Engineer: The binder covers a largely helical surface of RNA polymerase subunit sigma-24 from Actinomycetota, where a hydrophobic patch lies beside an arginine-rich helix.

The target is: MRRVGKALDEPDEESLVRLVAKGDRAAFEELYQRTAPWLAVRLRRRCADEQIVAEVMQETYLAVWRAAGAFAGAAVGGTAVGWLWTIAARRLVDAFRRRAHHADPPLTAAPRTAAPAAEEEALAASTDGDVGDALRRLAPELRQVLQALVLDGLSVRETSVLLGVPEGTVKTRARRARIEMRRALT

The starting minibinder is: PPPTDPELFRLIDAAKILTFLIDGHPEDGGDGGEGADTERQRRILERMLAHTDRLIARVTAWLEANA

A model of the two together, with the target as the first chain:
């Protein structure tokens, strides 16, 4: 019973972030303990390379510690967890871009690294039946926007940067995805 | 603490999707809904709530089995 009262309490996580901004190491450790397993699972759903996942995890929490004072001003998805994922998702995209430029070819030894299509396939397989089936039927570009905006909690601007499309396109795709998903589930 | 069971994680993600289908995205500003067809909108909402009820029941059962 001990910690159930804190389940799904985004305000407590936002309070932890505010304490981290004041240099509270115990709050940072609690934030890490509470969020790291969740973050790792989401990163692994998008990337099979455990070295990249570990790197992104480390960079994310270093960024949280260094920039906690800026968290209060960030317009991210409305939650501290969404903001945390924003940092991690950006680091993951950067890691993929580095591999695309062939700057560090050791990743070519992991051919099943998380390509965008593979990440979307893993998402569909991991989502509950009826919702998963509907996601599988969406066009990939619509599914990508749902992933970023809804499941990952990114803002429209962050999703625009992640996917390389204008913010207006993100909004249009979100609306179309919503319509198509509602149709598929009704 | 964040879910550690893959099934619970899948159910939470499904709930996030269903909430979006019902409420829309906060930054979108407008509902991209069906315009003036109130009866059609009501039927869609009723079906979404039924999906949500089934999802809640499955999450509740999972929590009881893993408590």
């Amino acid at each position: 019973m001990r910690r159930v009262g804190k389940a799904l309490d985004e305000p407590d996580e936002e309070s932890l972030v505010r304490l981290v901004a004041k240099g509270d190491r115990a709050a940072f450790e609690e934030l890490y303990q509470r969020t790291a397993p969740w973050l790792a699972v989401r990163l692994r759903r998008r990337c099979a390379d455990e070295q990249i996942v570990a790197e992104v995890m480390q960079e994310t929490y270093l960024a949280v510690w260094r920039a906690a004072g800026a968290f209060a001003g960030a317009a991210v998805g409305g939650t501290a967890v969404g903001w945390l994922w924003t940092i991690a998702a950006r680091r993951l995209v950067d890691a993929f871009r580095r591999r695309a430029h062939h700057a560090d070819p050791p990743l070519t030894a992991a051919p099943r690294t998380a390509a965008p299509a593979a990440e979307e396939e893993a998402l569909a397989a991991s989502t509950d039946g009826d919702v998963g089936d509907a996601l599988r039927r969406l066009a990939p570009e619509l599914r990508q926007v749902l992933q970023a905006l809804v499941l990952d909690g990114l803002s429209v601007r962050e999703t625009s940067v992640l996917l390389g499309v204008p913010e207006g396109t993100v909004k249009t795709r979100a609306r179309r995805a919503r319509i198509e998903m509602r149709r598929a589930l009704t | 603490p964040p879910p550690t069971d893959p099934e619970l994680f899948r159910l939470i993600d499904a709930a996030k999707i269903l909430t979006f289908l019902i409420d829309g995205h906060p930054e979108d500003g407008g509902d991209g809904g069906e315009g003036a067809d109130t009866e059609r909108q009501r039927r869609i909402l009723e079906r979404m709530l039924a999906h949500t009820d089934r999802l809640i029941a499955r999450v509740t059962a999972w929590l009881e089995a893993n408590a």

Analyst: All structures and binding effects here are computed, not measured. The binder's first helix lies across target Val131, Leu146, Val150 and Leu151. The following loop reaches target Val156 and Arg175, and the second helix meets target Leu185 and Thr186.

Engineer: What does L21F+M48E do? Binder Leu21 rests against target Arg178, Met181 and Arg182, and binder Met48 against target Leu185.

Analyst: Predicted affinity falls sharply, and no reliable pose emerges. Crowding by the ring or a charge in a greasy site could be responsible.

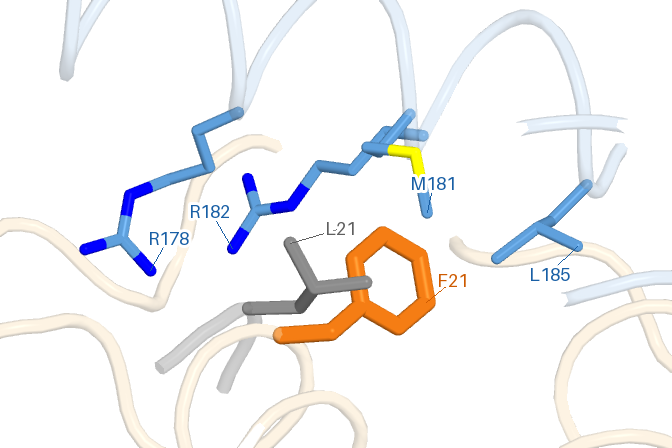
L21F near target Arg178, Met181 and Arg182, with the old side chain gray, the new one orange and target residues blue. These views use one predicted model apiece and draw its polar contacts as dashes; a bond that most other predictions lack is treated as absent in the text.

Engineer: And R10G+L21N, again from the start? Besides that leucine, it replaces binder Arg10, which touches target Ser126 and Thr127.

Analyst: This mutant underperforms in silico, and its placement is uncertain. Glycine may loosen the helix, or asparagine may fit the leucine's site poorly.

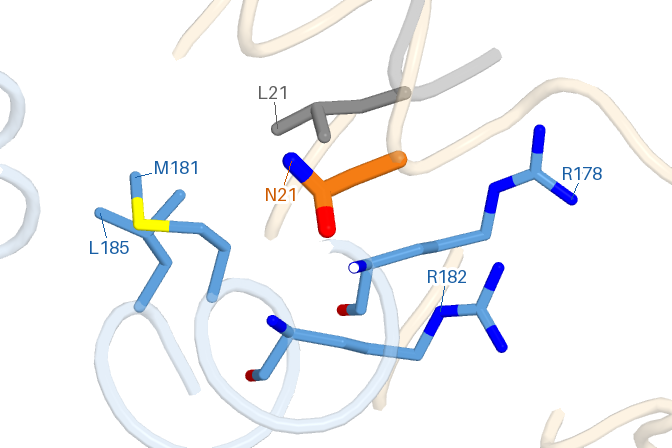
L21N near target Arg178, Met181 and Arg182.

Engineer: R10K+G30E changes the same arginine and a binder loop glycine with no steady contact.

Analyst: Predicted binding is essentially unchanged. In a shifted pose, Lys10 grazes target Asp128 and Glu30 grazes target Ile179. Backbone hydrogen bonds to target Arg178 and binder His25's contact with target Leu149 disappear, suggesting some tolerance. Neither edit is kept.

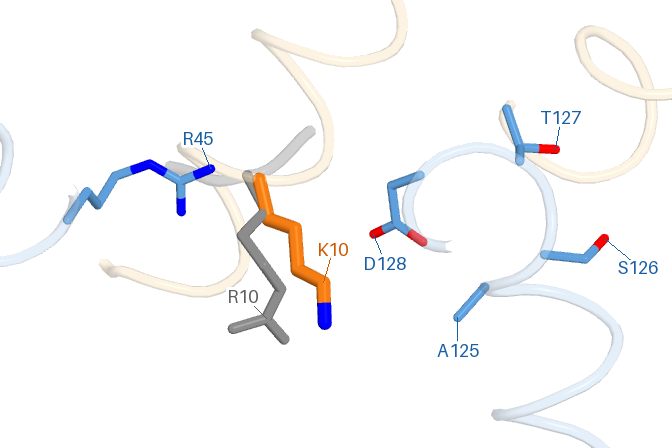
R10K near target Ser126, Thr127 and Asp128.

Engineer: What about R10H+I22W? Binder Ile22 makes a backbone hydrogen bond to target Arg178.

Analyst: The pair is expected to hurt. With no dependable pose, contacts can't explain why, though tryptophan may be too bulky.

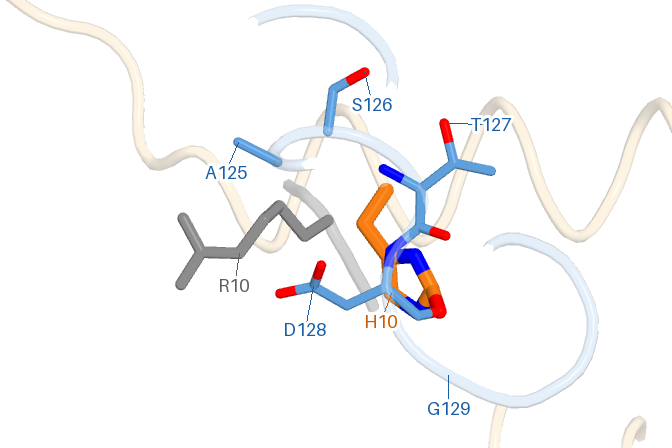
R10H near target Ser126, Thr127 and Asp128.

Engineer: In D28L+N66W, binder Asp28 starts with a salt bridge to target Arg175, while Asn66 has no lasting contact.

Analyst: Predicted affinity rises greatly, making this the best design so far. Leu28 lies against target Lys171 and Ala174, with a backbone hydrogen bond to Arg175. The pose shifts, bringing binder Gln41 to target Thr186 and taking binder Arg10 off Ser126 and Thr127. Trp66 finds no partner, so the likelier cause is leucine suiting the alanine and the lysine's hydrocarbon stem, though neither edit is tested alone.

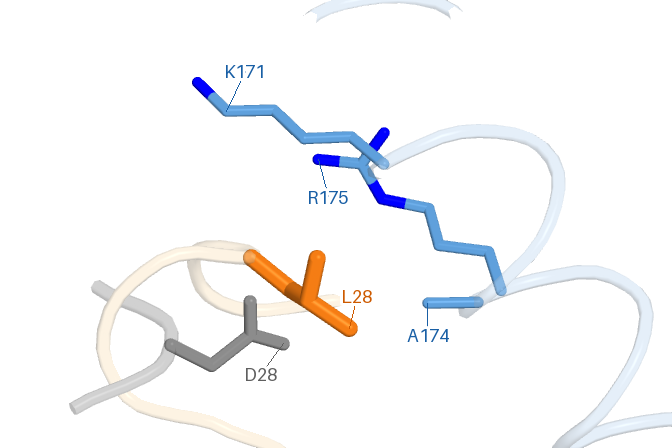
D28L near target Lys171, Ala174 and Arg175.

Engineer: Building on that, F9A+L55R? Binder Phe9 now touches target Arg97, and binder Leu55 brushes target Ala124.

Analyst: Predicted binding stays level, so the pair is dropped. Ala9 has no steady contact and Arg55 just reaches target Asp128. Both edits may be minor, or they may cancel.

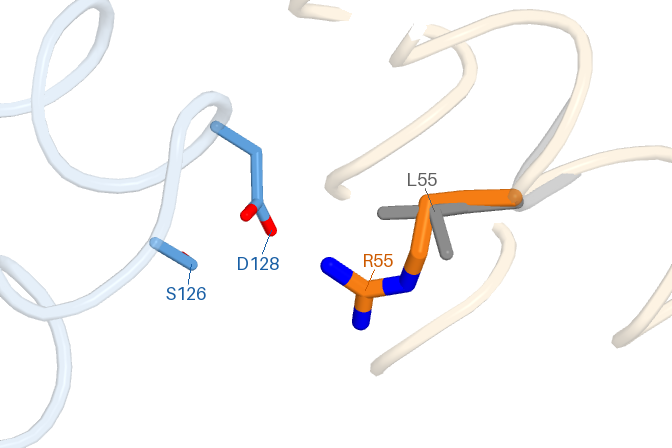
L55R near target Ser126 and Asp128, with the old binder laid onto the new pose.

Engineer: How does H25M+R42Q fare? Binder His25 sits on target Leu149, and binder Arg42 skims target Arg182.

Analyst: It underperforms badly in silico. Met25 still meets Leu149 and Gln42 loses contact, but the binder adopts a different pose. Either original residue might help hold the earlier arrangement.

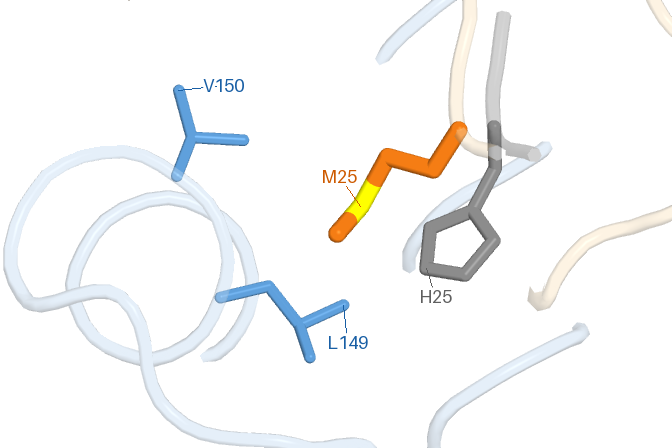
H25M near target Leu149 and Val150.

Engineer: And D5R+L55R? Binder Asp5 lightly touches target Arg97, as Leu55 does target Ala124.

Analyst: Predicted binding is improved, and both edits carry forward. Arg5 has no stable partner and Arg55 only brushes target Asp128, so contacts explain little. L55R brings no gain alongside F9A, which hints that its companion edit matters.

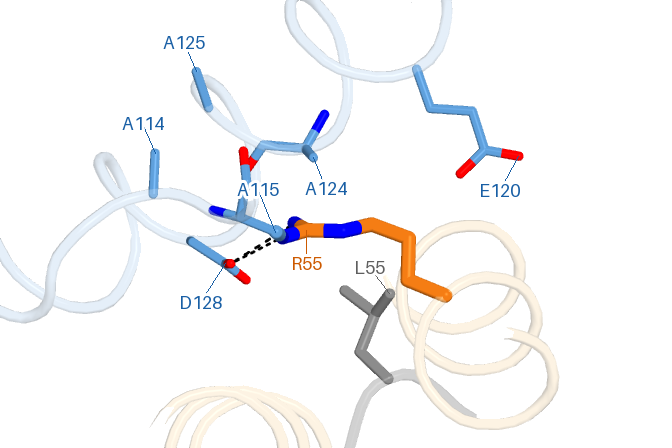
L55R near target Ala124, Ala125 and Asp128.

Engineer: H25G+E27D alters the binder loop, where His25 meets target Leu149, and Glu27 lies against target Val156 and hydrogen-bonds to its backbone.

Analyst: Predicted affinity falls. Gly25 loses the contact, while Asp27 touches Val156 without the hydrogen bond. Aspartate may be too short, and glycine may slacken the loop.

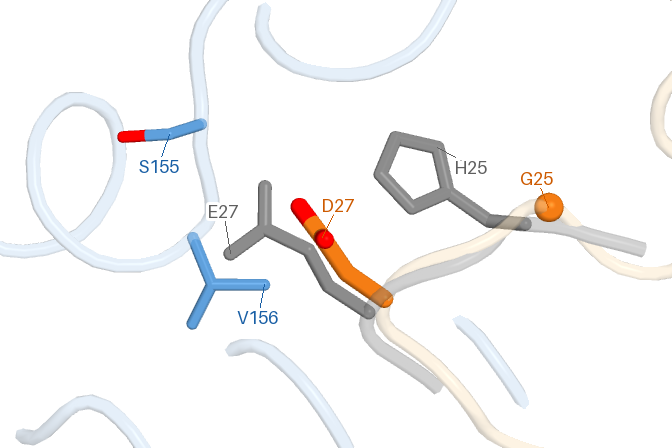
H25G+E27D with target Ser155 and Val156, the old binder laid onto the new pose.

Engineer: What of L11R+F20A? Binder Leu11 grazes target Asp128. Binder Phe20 contacts target Leu146, Val150 and Arg178, with a backbone hydrogen bond to that arginine.

Analyst: Predicted binding is greatly reduced. Arg11 still only grazes Asp128, Ala20 retains just Val150, and the shifted binder also loses hydrogen bonds to target Leu151 and Arg175. Removing the ring probably leaves a hydrophobic gap, although Arg11 may contribute.

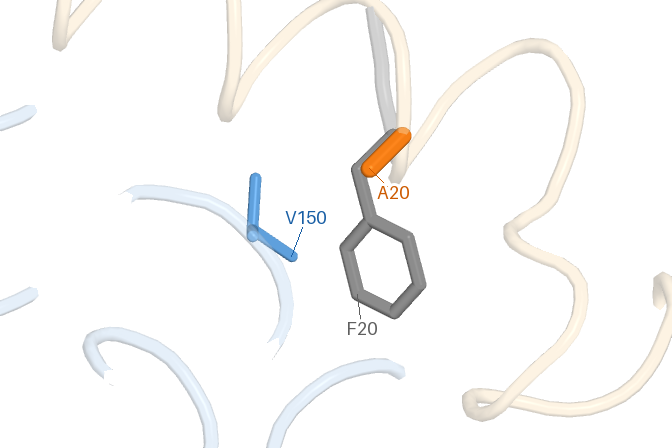
F20A near target Val150, with the old binder laid onto the new pose.

Engineer: L11K+E27K revisits the binder residues beside target Asp128 and Val156.

Analyst: Together they are expected to hurt. Lys11 gains a salt bridge to Asp128, but Lys27 leaves Val156 and scarcely reaches target Lys171. Losing the glutamate's hydrogen bond plausibly outweighs the new bridge, which would fit the Asp27 mutant too.

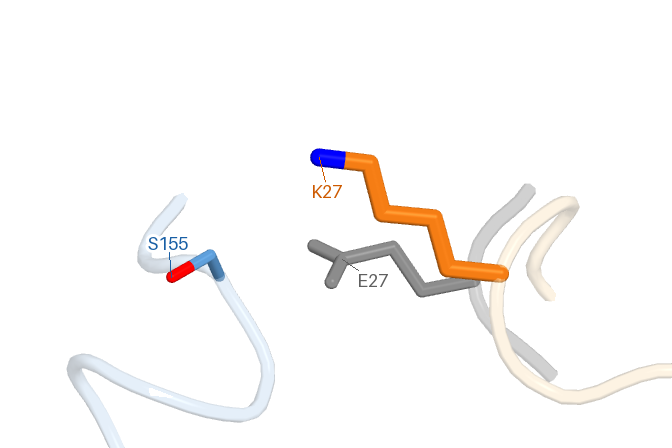
E27K near target Ser155, with the old binder laid onto the new pose.

Engineer: And D13L+T38R? Binder Asp13 forms a salt bridge with target Arg45 and touches Leu151. Binder Thr38 has a backbone hydrogen bond to target Arg182.

Analyst: Predicted affinity hardly moves, and neither edit stays. Leu13 keeps the Leu151 contact and Arg38 keeps the backbone bond, so the salt bridge seems dispensable.

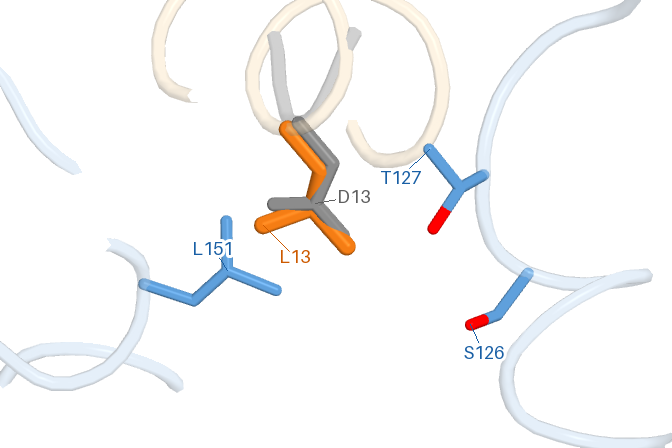
D13L near target Ser126, Thr127 and Leu151, with the old binder laid onto the new pose.

Engineer: D37I+W66N changes binder residues with no steady contacts, restoring the original Asn66.

Analyst: It outperforms the best design so far in silico and replaces it. Ile37 leans on target Arg182, and binder Arg40 gains a hydrogen bond to target Thr186's backbone, while binder Leu21 loses its bond to Arg182. Isoleucine may suit the arginine's hydrocarbon stem, though the reversion could also contribute.

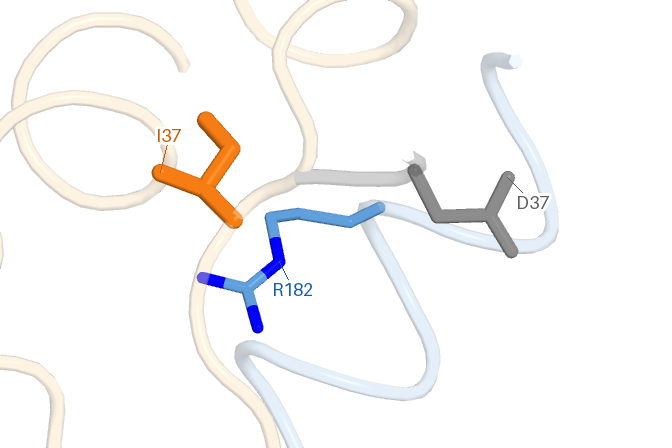
D37I near target Arg182, with the old binder laid onto the new pose.

Engineer: What about G32N+R55K? Binder Gly32 has no regular partner, and Arg55 now forms a salt bridge with target Asp128.

Analyst: Predicted binding is about the same, so the pair is set aside. Neither new residue holds a contact, suggesting that this bridge adds little.

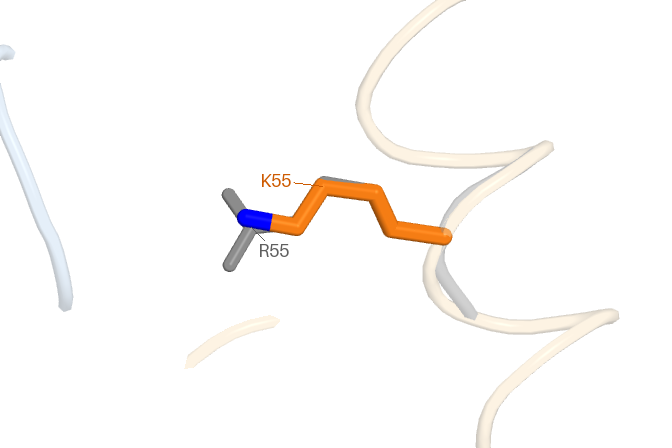
R55K with the old binder laid onto the new pose and no target residue close enough to draw.

Engineer: And A14F+I17W? Binder Ala14 touches target Val131, while binder Ile17 nestles among target Val131, Leu135, Leu146, Val150 and Leu151.

Analyst: Predicted affinity falls steeply. The rings keep those contacts, and Trp17 adds target Met181, but binder Lys16 loses its hold on target Leu151, and binder Arg10 leaves target Ala125. The extra bulk may wedge neighbouring residues away.

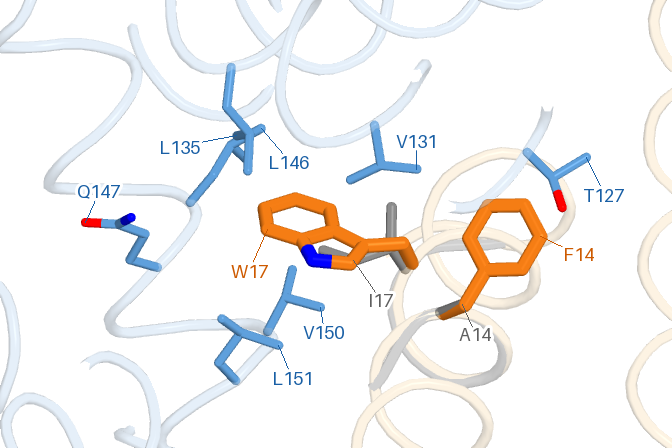
A14F+I17W near target Val131, Leu135, Leu146, Val150 and Leu151.

Engineer: How about F9M+G32K? Binder Phe9 now brushes target Ser126, and Gly32 remains unengaged.

Analyst: There is no appreciable change in silico, and the edits aren't kept. Met9 brushes the same serine and Lys32 finds no partner, as might be expected of peripheral positions.

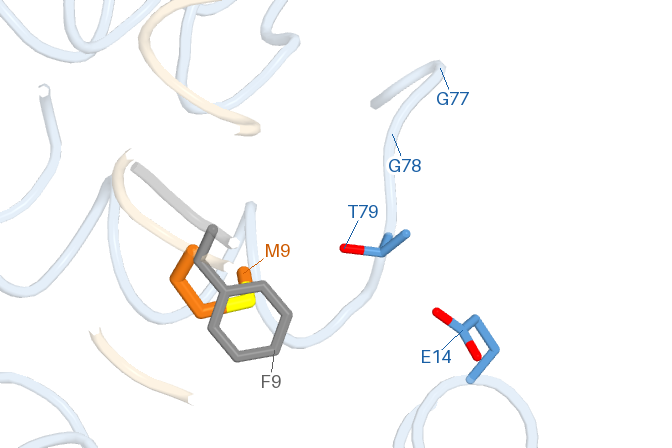
F9M with target Glu14, Gly77, Gly78 and Thr79.

Engineer: Which design is best overall?

Analyst: The one carrying D5R+D28L+D37I+L55R, which far outperforms the start in silico and has a confidently predicted interface.

Its sequence is: PPPTRPELFRLIDAAKILTFLIDGHPELGGDGGEGAITERQRRILERMLAHTDRRIARVTAWLEANA

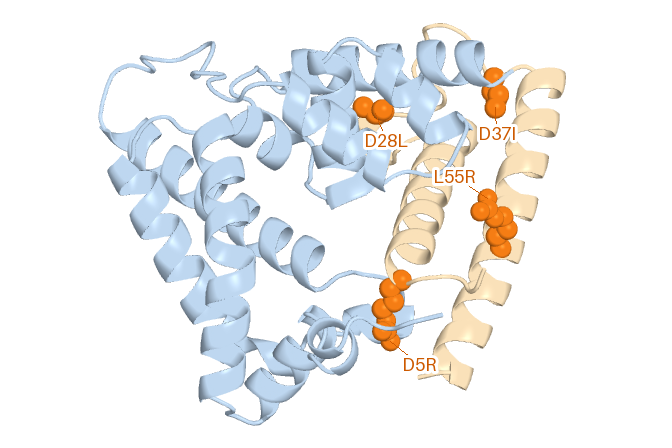
The final complex, with the target pale blue, the binder pale orange and side chains that differ from the start as orange spheres.

Engineer: So what does this target want from a binder?

Analyst: The predictions favor a closely fitted hydrophobic face on the binder's first helix: small Ala14, branched Ile17 and aromatic Phe20 over the patch around target Val131 and Val150, with binder Leu21 and Met48 against target Met181 and Leu185. In the binder loop, they favor keeping His25, having Glu27 reach the backbone of target Val156, and placing aliphatic Leu28 and Ile37 against target Lys171 and Arg182.

They disfavor enlarging binder positions 14 and 17 together, and mutants that shrink Phe20, replace Leu21, or shorten or reverse the charge of Glu27. Because the edits come in pairs, these individual assignments remain inferences. Overall, nonpolar fit appears to matter more than salt bridges, even beside the target's charged residues.